# Fitting a helical minibinder to an effector-binding domain

The site on this effector-binding domain-containing protein, from the Terrabacteria group, posed a problem of mixed chemistry. Aliphatic and aromatic side chains lay among glutamines and charged residues, so a binder had to cover nonpolar surface while leaving polar groups a partner or access to water.

Target sequence: MFEIRVRDVPQQRVVTEEGLHDQAGLQAWLPGAMARVAERARAAGGLLGTVDWPFLERSGRADELVFVVIYEGNPNEGPTEIEVCAVVATGGDRTIEALREAYVRVTKGDVVSGRLGEVYEAIEKWITANGLSVASAPRETYWTDFGAAQDDDEVFDVAFPVT

Starting minibinder, 81 residues: NRRRRRRLRFLRLFIRNFKEYVDENPDQFSDAQYAFAEEAYERYSKKEDYTDEEMEELAREMKEFLPGHPYGIFFEFFLYR

The two are predicted to dock like this:
Amino acid sequence: MFEIRVRDVPQQRVVTEEGLHDQAGLQAWLPGAMARVAERARAAGGLLGTVDWPFLERSGRADELVFVVIYEGNPNEGPTEIEVCAVVATGGDRTIEALREAYVRVTKGDVVSGRLGEVYEAIEKWITANGLSVASAPRETYWTDFGAAQDDDEVFDVAFPVT
Amino acid sequence: NRRRRRRLRFLRLFIRNFKEYVDENPDQFSDAQYAFAEEAYERYSKKEDYTDEEMEELAREMKEFLPGHPYGIFFEFFLYR
């Protein structure tokens, strides 16, 4: 059973790259896109990490870069627009407006056991059951080194903006 | 075997894109990381299939050679995504 939480996310400035990809294309494109937006964000001098965002509740963790990946559709159903964002203090390409989101913090074990579809479904059912509506595209917020994580480590958030 | 075909397509695309990124951005990588990218490309660019052991070994190598880099961070993630 996944624990659904709700939080307020402040306005975020981002350096971003968009692409149109199905699942296999996404898998091939995303690491390079992340590397490119991170390098652009570092060049701007304002790249923010986990310790800069109290809403992530990551106190006591090493400062890690924060990425937001926004999915306008399901890449398993065909090519969809995907936006890879690196969060910056100032500058950047655009603003992600402040929002409220319902989210699940997933572990590496959840991912390697193939439970991500269940996570998305659980959040959507929770939203409906609590009289809320999905306000915009779901996102995944990455703030750890997944490769270095252990199975019980929390590795990223799956979130749906709500109204 | 749709799952196996997806993993093979993923592997070929990922390794090619990684090699291309390294070639285009040599200043971001040590000589050892560059050599790893070239070796991984040569090893996997022609494979028609691969074993679970080969995938596990590549995942370990990606972590070892690319700590903190998106290609190292996310290789294992995308095996399961």

All structures and changes in binding described here were computed, and none was measured. Each candidate was made from the incumbent, the best design up to that point. Residues belong to the binder unless marked as the target's.

## Helix 1 and its neighbours

The first candidate combined N17T, Y21R, K63F and I73F, and predicted affinity fell sharply. Previously, N17 had hydrogen-bonded to the backbone of target A28, Y21 had rested on target A35, and K63 and I73 had met the target around D145 and G147. The candidate could not be placed reliably, so no single replacement could be blamed.

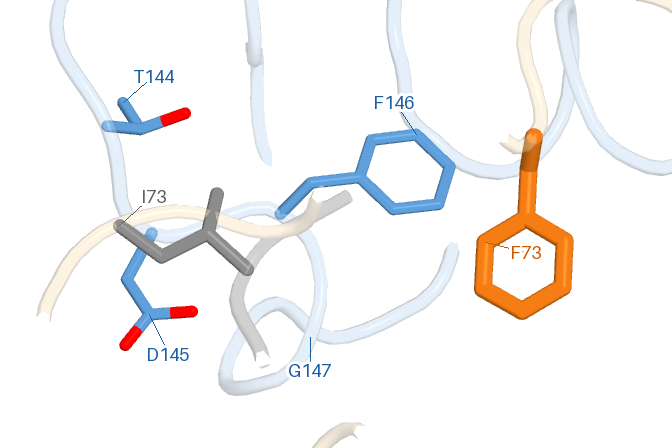
I73F, overlaid on the earlier pose, is shown near target T144, D145, F146 and G147, with the old side chain gray, the new one orange and target residues blue. In every panel, a dashed line is a polar contact in that particular model; the text goes by what most predictions agree on, which may be fewer bonds.

R9L left predicted affinity essentially unchanged. Arginine had leaned on target A24, whereas the shorter leucine only grazed it, suggesting that this contact contributed little. The starting design remained the incumbent.

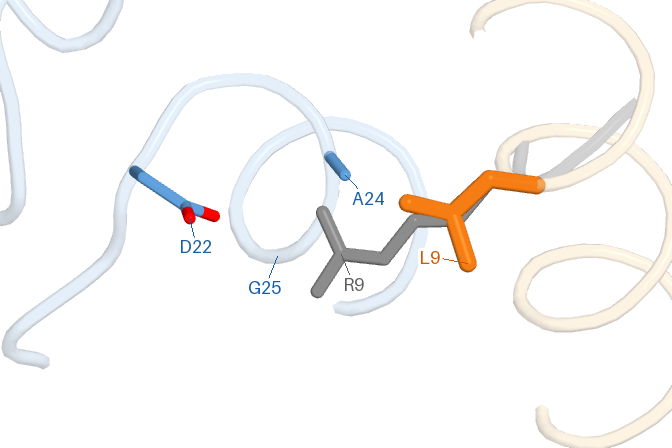
R9L is shown beside target D22, A24 and G25.

With R6V, F14I, F78D and Y80G, the next candidate scored far below the incumbent. No dependable binding geometry emerged. F14 had covered target P31, F78 target Q27, L30 and P31, and Y80 target V112. Putting a carboxylate against nonpolar surface while removing aromatic rings was a plausible cause, though the effects were not separated.

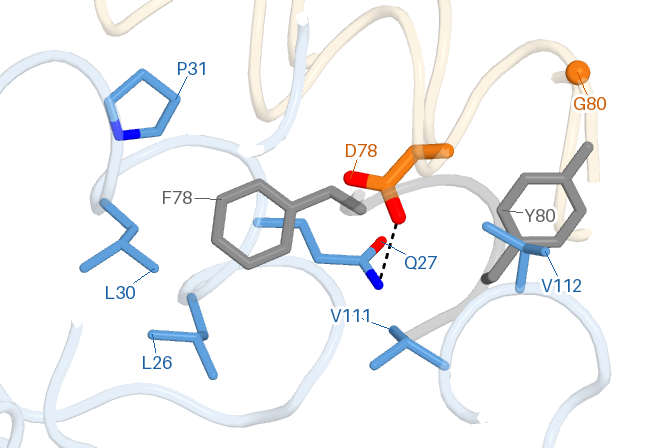
F78D and Y80G are shown with target L26, Q27, L30, P31, V111 and V112.

## Helix 4 and the adjoining helices

Predicted affinity rose with N17G and I73M, and both were carried forward. Glycine gave up the hydrogen bond to target A28. Methionine, like isoleucine, lay against target D145 and kept a backbone hydrogen bond with target G147, while the backbone of G68 gained one to target D145. Neither replacement could be credited alone.

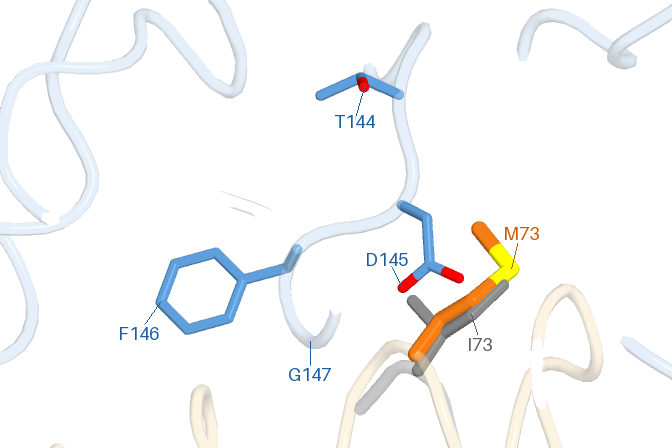
I73M is shown against target T144, D145, F146 and G147.

F78L scored above the incumbent and took its place. Leucine retained packing on target Q27, L30 and P31, and its backbone hydrogen-bonded to that glutamine. F77 also regained contact with target Y142, and R81 reached target Y71. The smaller hydrophobic side chain may have let the end of helix 4 settle more closely.

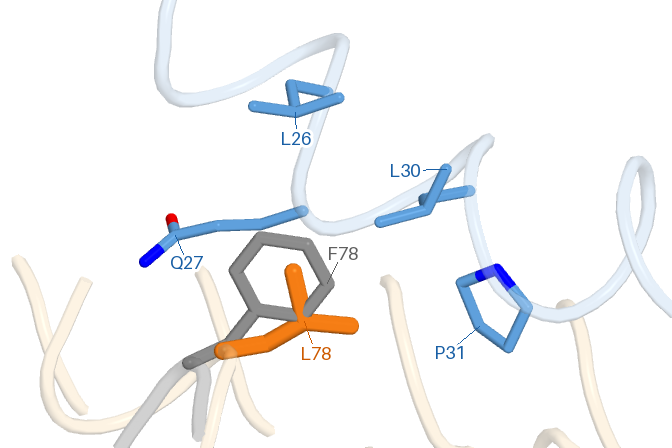
F78L is shown among target L26, Q27, L30 and P31.

Together, S30T, M55L, E56R and M73Q scored level with the incumbent and were not kept. Of these positions, only 73 touched the target steadily. Glutamine stayed against target D145 but lost the backbone bond to target G147, which K63 now hydrogen-bonded instead, perhaps in compensation.

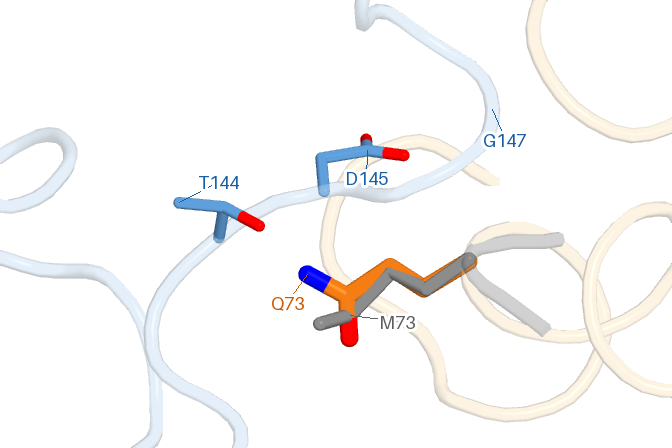
M73Q is shown near target T144, D145 and G147.

F77R was expected to reduce affinity and was set aside. Phenylalanine had sat among target V111, Y142, F146 and F156. Arginine formed a salt bridge with target E140 and a hydrogen bond to target Y142, but R81 lost its own bridge to that glutamate. The new charge apparently displaced an existing pairing, and may also have been costly to desolvate among aromatic rings.

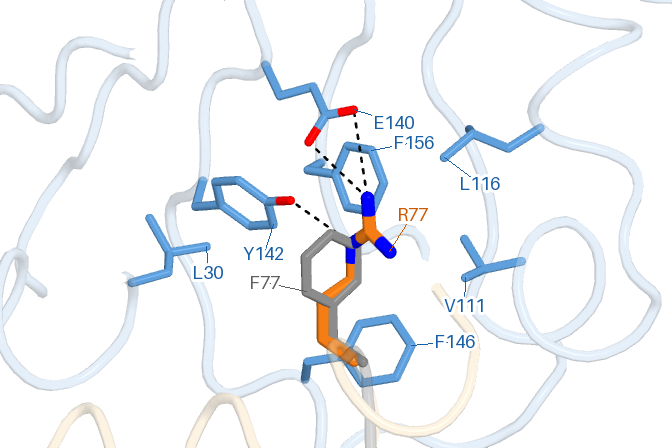
F77R is shown with target V111, E140, Y142, F146 and F156.

## Around target K108 and E140

K63R, in helix 3, made no appreciable difference to predicted affinity, so lysine stayed. Arginine preserved the contact with target G147 and avoided lysine's close approach to the like-charged target K108. Any relief may have been offset by loss of the G68 hydrogen bond.

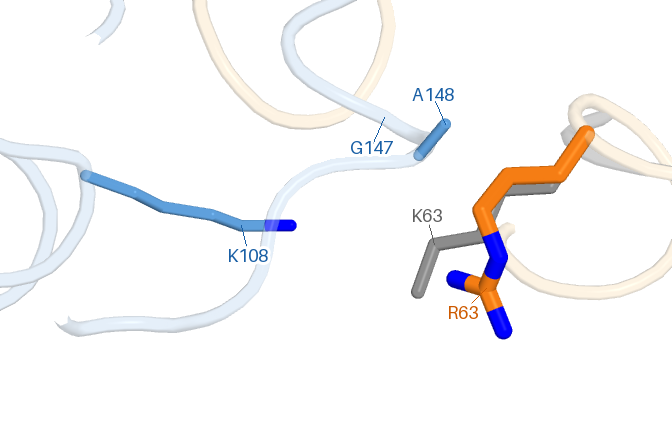
K63R is shown beside target K108, G147 and A148.

With E76A, predicted affinity fell. Alanine still touched target F146 but could not reproduce the glutamate's salt bridge to target K108. This isolated replacement suggested that the charge pair was useful, and E76 was retained.

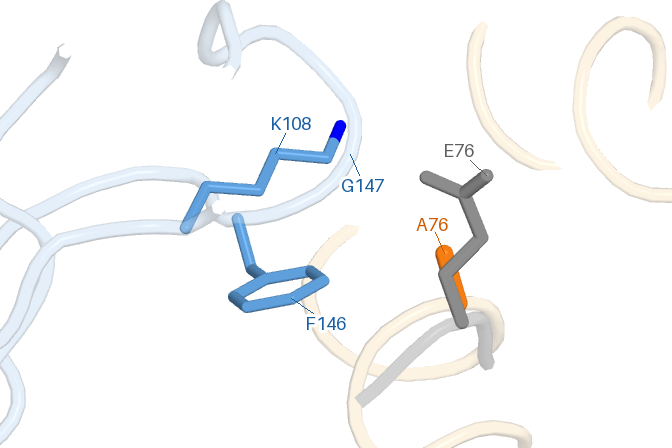
E76A is shown with target K108, F146 and G147.

The candidate carrying Y71H and R81Y scored far below the incumbent. Histidine kept contact with target P31 but not G32. The terminal tyrosine hydrogen-bonded to target Y71 and E140, replacing a salt bridge with neutral interactions, and L78 slipped off target L30. Lost charge pairing, thinner packing or both could have been responsible.

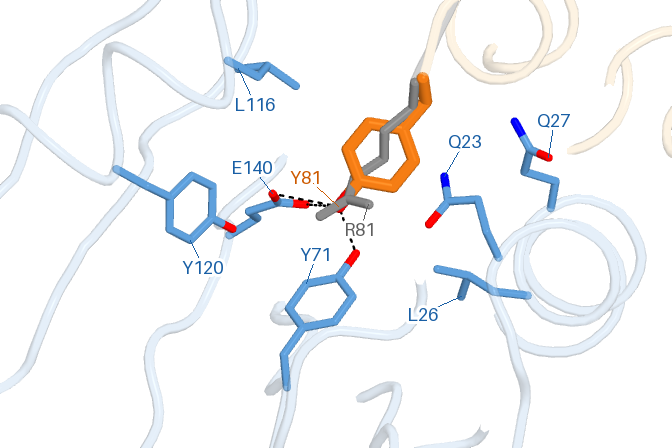
R81Y is shown near target Q23, Y71, L116 and E140.

## The surface from target P31 to F146

Predicted affinity held steady with L13N and F74M, leaving the incumbent in place. Methionine covered target M34 and Y142 as phenylalanine had, while asparagine traded packing on target A28 for glancing contacts. The binder's Y71 gained a hydrogen bond to the backbone of target G32, but G68 lost its bond to target D145.

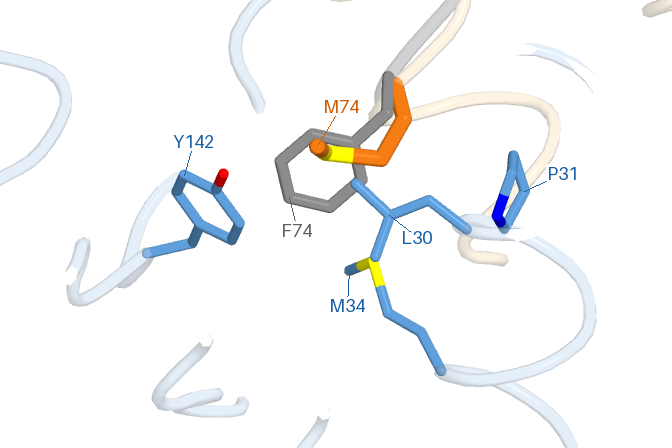
F74M is shown among target L30, P31, M34 and Y142.

F10Q, P70Y, L78N and Y80K were together expected to reduce affinity greatly, and no credible complex was obtained. P70 had fitted against target P31, M34 and A35, where tyrosine may have been too bulky. Asparagine and lysine also put polar groups where L78 and Y80 had covered nonpolar surface. The individual costs remained unknown.

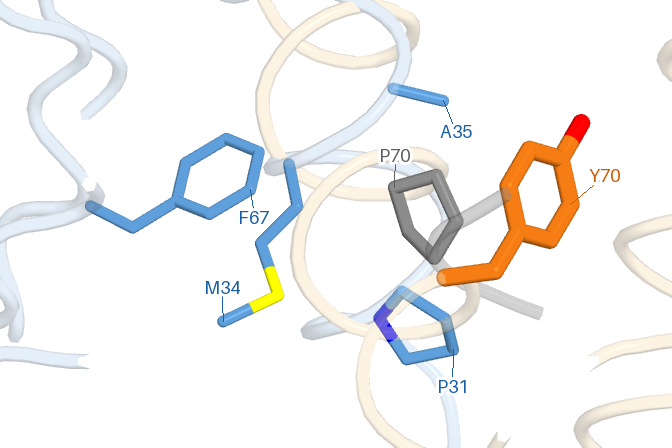
P70Y, overlaid on the earlier pose, is shown with target P31, M34, A35 and F67.

Combining N1S, L13N, F74M and F77P raised predicted affinity, and this candidate became the incumbent. N13 hydrogen-bonded to target Q27, M74 added contact with target P31, and M73 reached target F67 while giving up its backbone bond. Proline retained only target F146 from phenylalanine's partners, and S1 made no lasting contact.

Because L13N with F74M had been neutral, the gain seemed to need at least one of the other replacements. Proline lacks a backbone NH and may have reshaped helix 4 to suit its neighbours, but it was never tried alone.

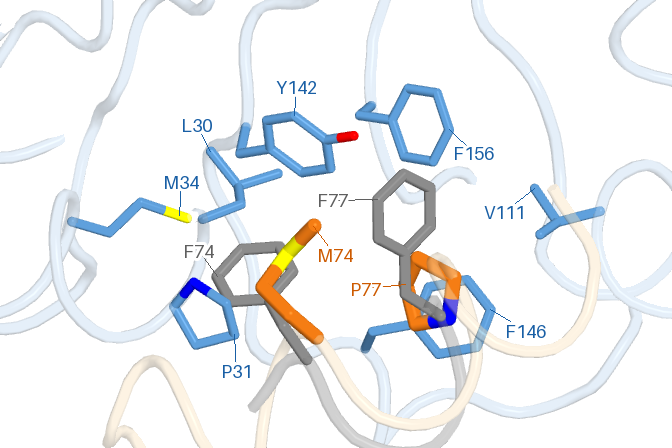
F77P and F74M are shown with target P31, M34, V111, Y142 and F146.

## The loop before helix 4 and the helical contacts

P67G caused a large fall in predicted affinity. Proline had merely brushed target D145, so its direct contact did not explain the result. With glycine, the hydrogen bonds from G68 to target D145 and from N13 to target Q27 disappeared. Proline's rigid ring may have held the loop in a shape that positioned the rest of the interface.

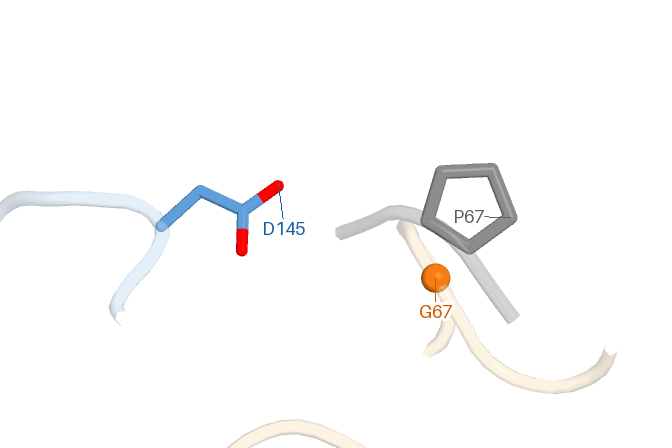
P67G is shown beside target D145.

A candidate with M73H, M74V, E76W and L78H scored far below the incumbent, and its placement was uncertain. It removed the partner of target K108 and altered hydrophobic side chains that had covered target F67, M34 and L30. Valine's low helix propensity might have added to the cost.

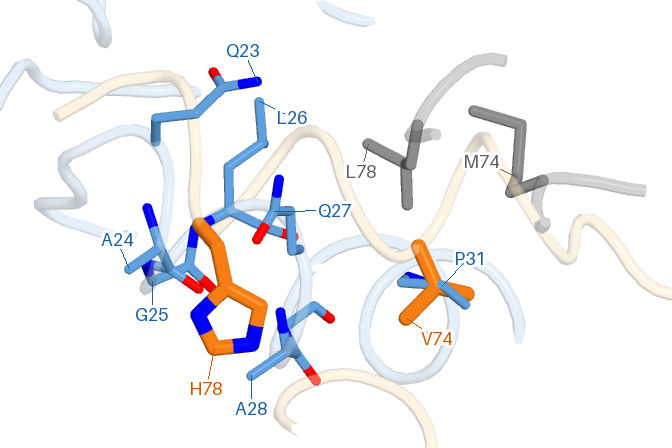
L78H and M74V, overlaid on the earlier pose, are shown near target L26, Q27, W29 and P31.

F10H lowered predicted affinity and was not adopted. Histidine still lay against target Q27 and also reached target Q23, but N13 lost its hydrogen bond to target Q27. The more polar ring may have disturbed the arrangement around that glutamine.

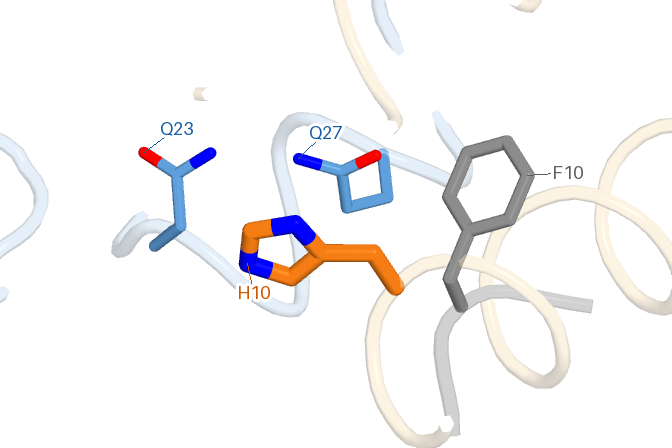
F10H is shown with target Q23 and Q27.

## The complete interface

The best design carried N1S, L13N, N17G, I73M, F74M, F77P and F78L. It scored far above the starting design, and its interface was predicted with confidence.

Final sequence: SRRRRRRLRFLRNFIRGFKEYVDENPDQFSDAQYAFAEEAYERYSKKEDYTDEEMEELAREMKEFLPGHPYGMMFEPLLYR

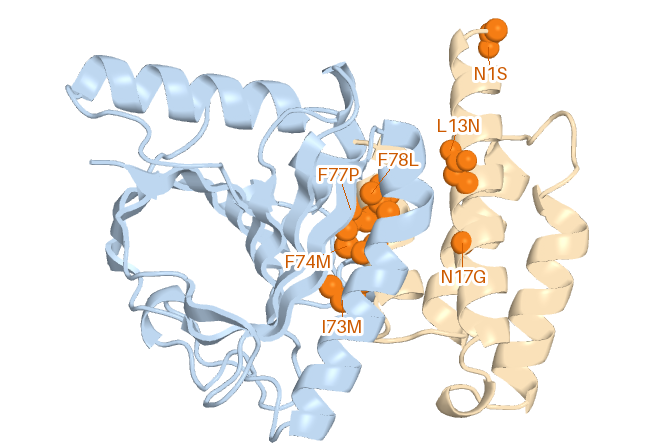
The final complex is shown with the target pale blue, the binder pale orange and side chains differing from the start as orange spheres.

The predictions favored an interface carried by helix 4, with P70, M74 and L78 covering the nonpolar surface around target L30, P31 and M34, and Y80 covering target V111 and V112. Leucine was preferred to phenylalanine at 78, while methionines at 73 and 74 and proline at 77 were supported only in combinations. Complementary charges flanked this packing: an acid at 76 for target K108 and, less directly tested, arginine at 81 for target E140. Outside helix 4, the models preferred phenylalanine to histidine at 10, and rigid proline in the loop at 67.

The predictions argued against glycine at 67, arginine at 77 and removal of the acid at 76. Polar or charged side chains at 78 also appeared best avoided, although each was tried only alongside other replacements.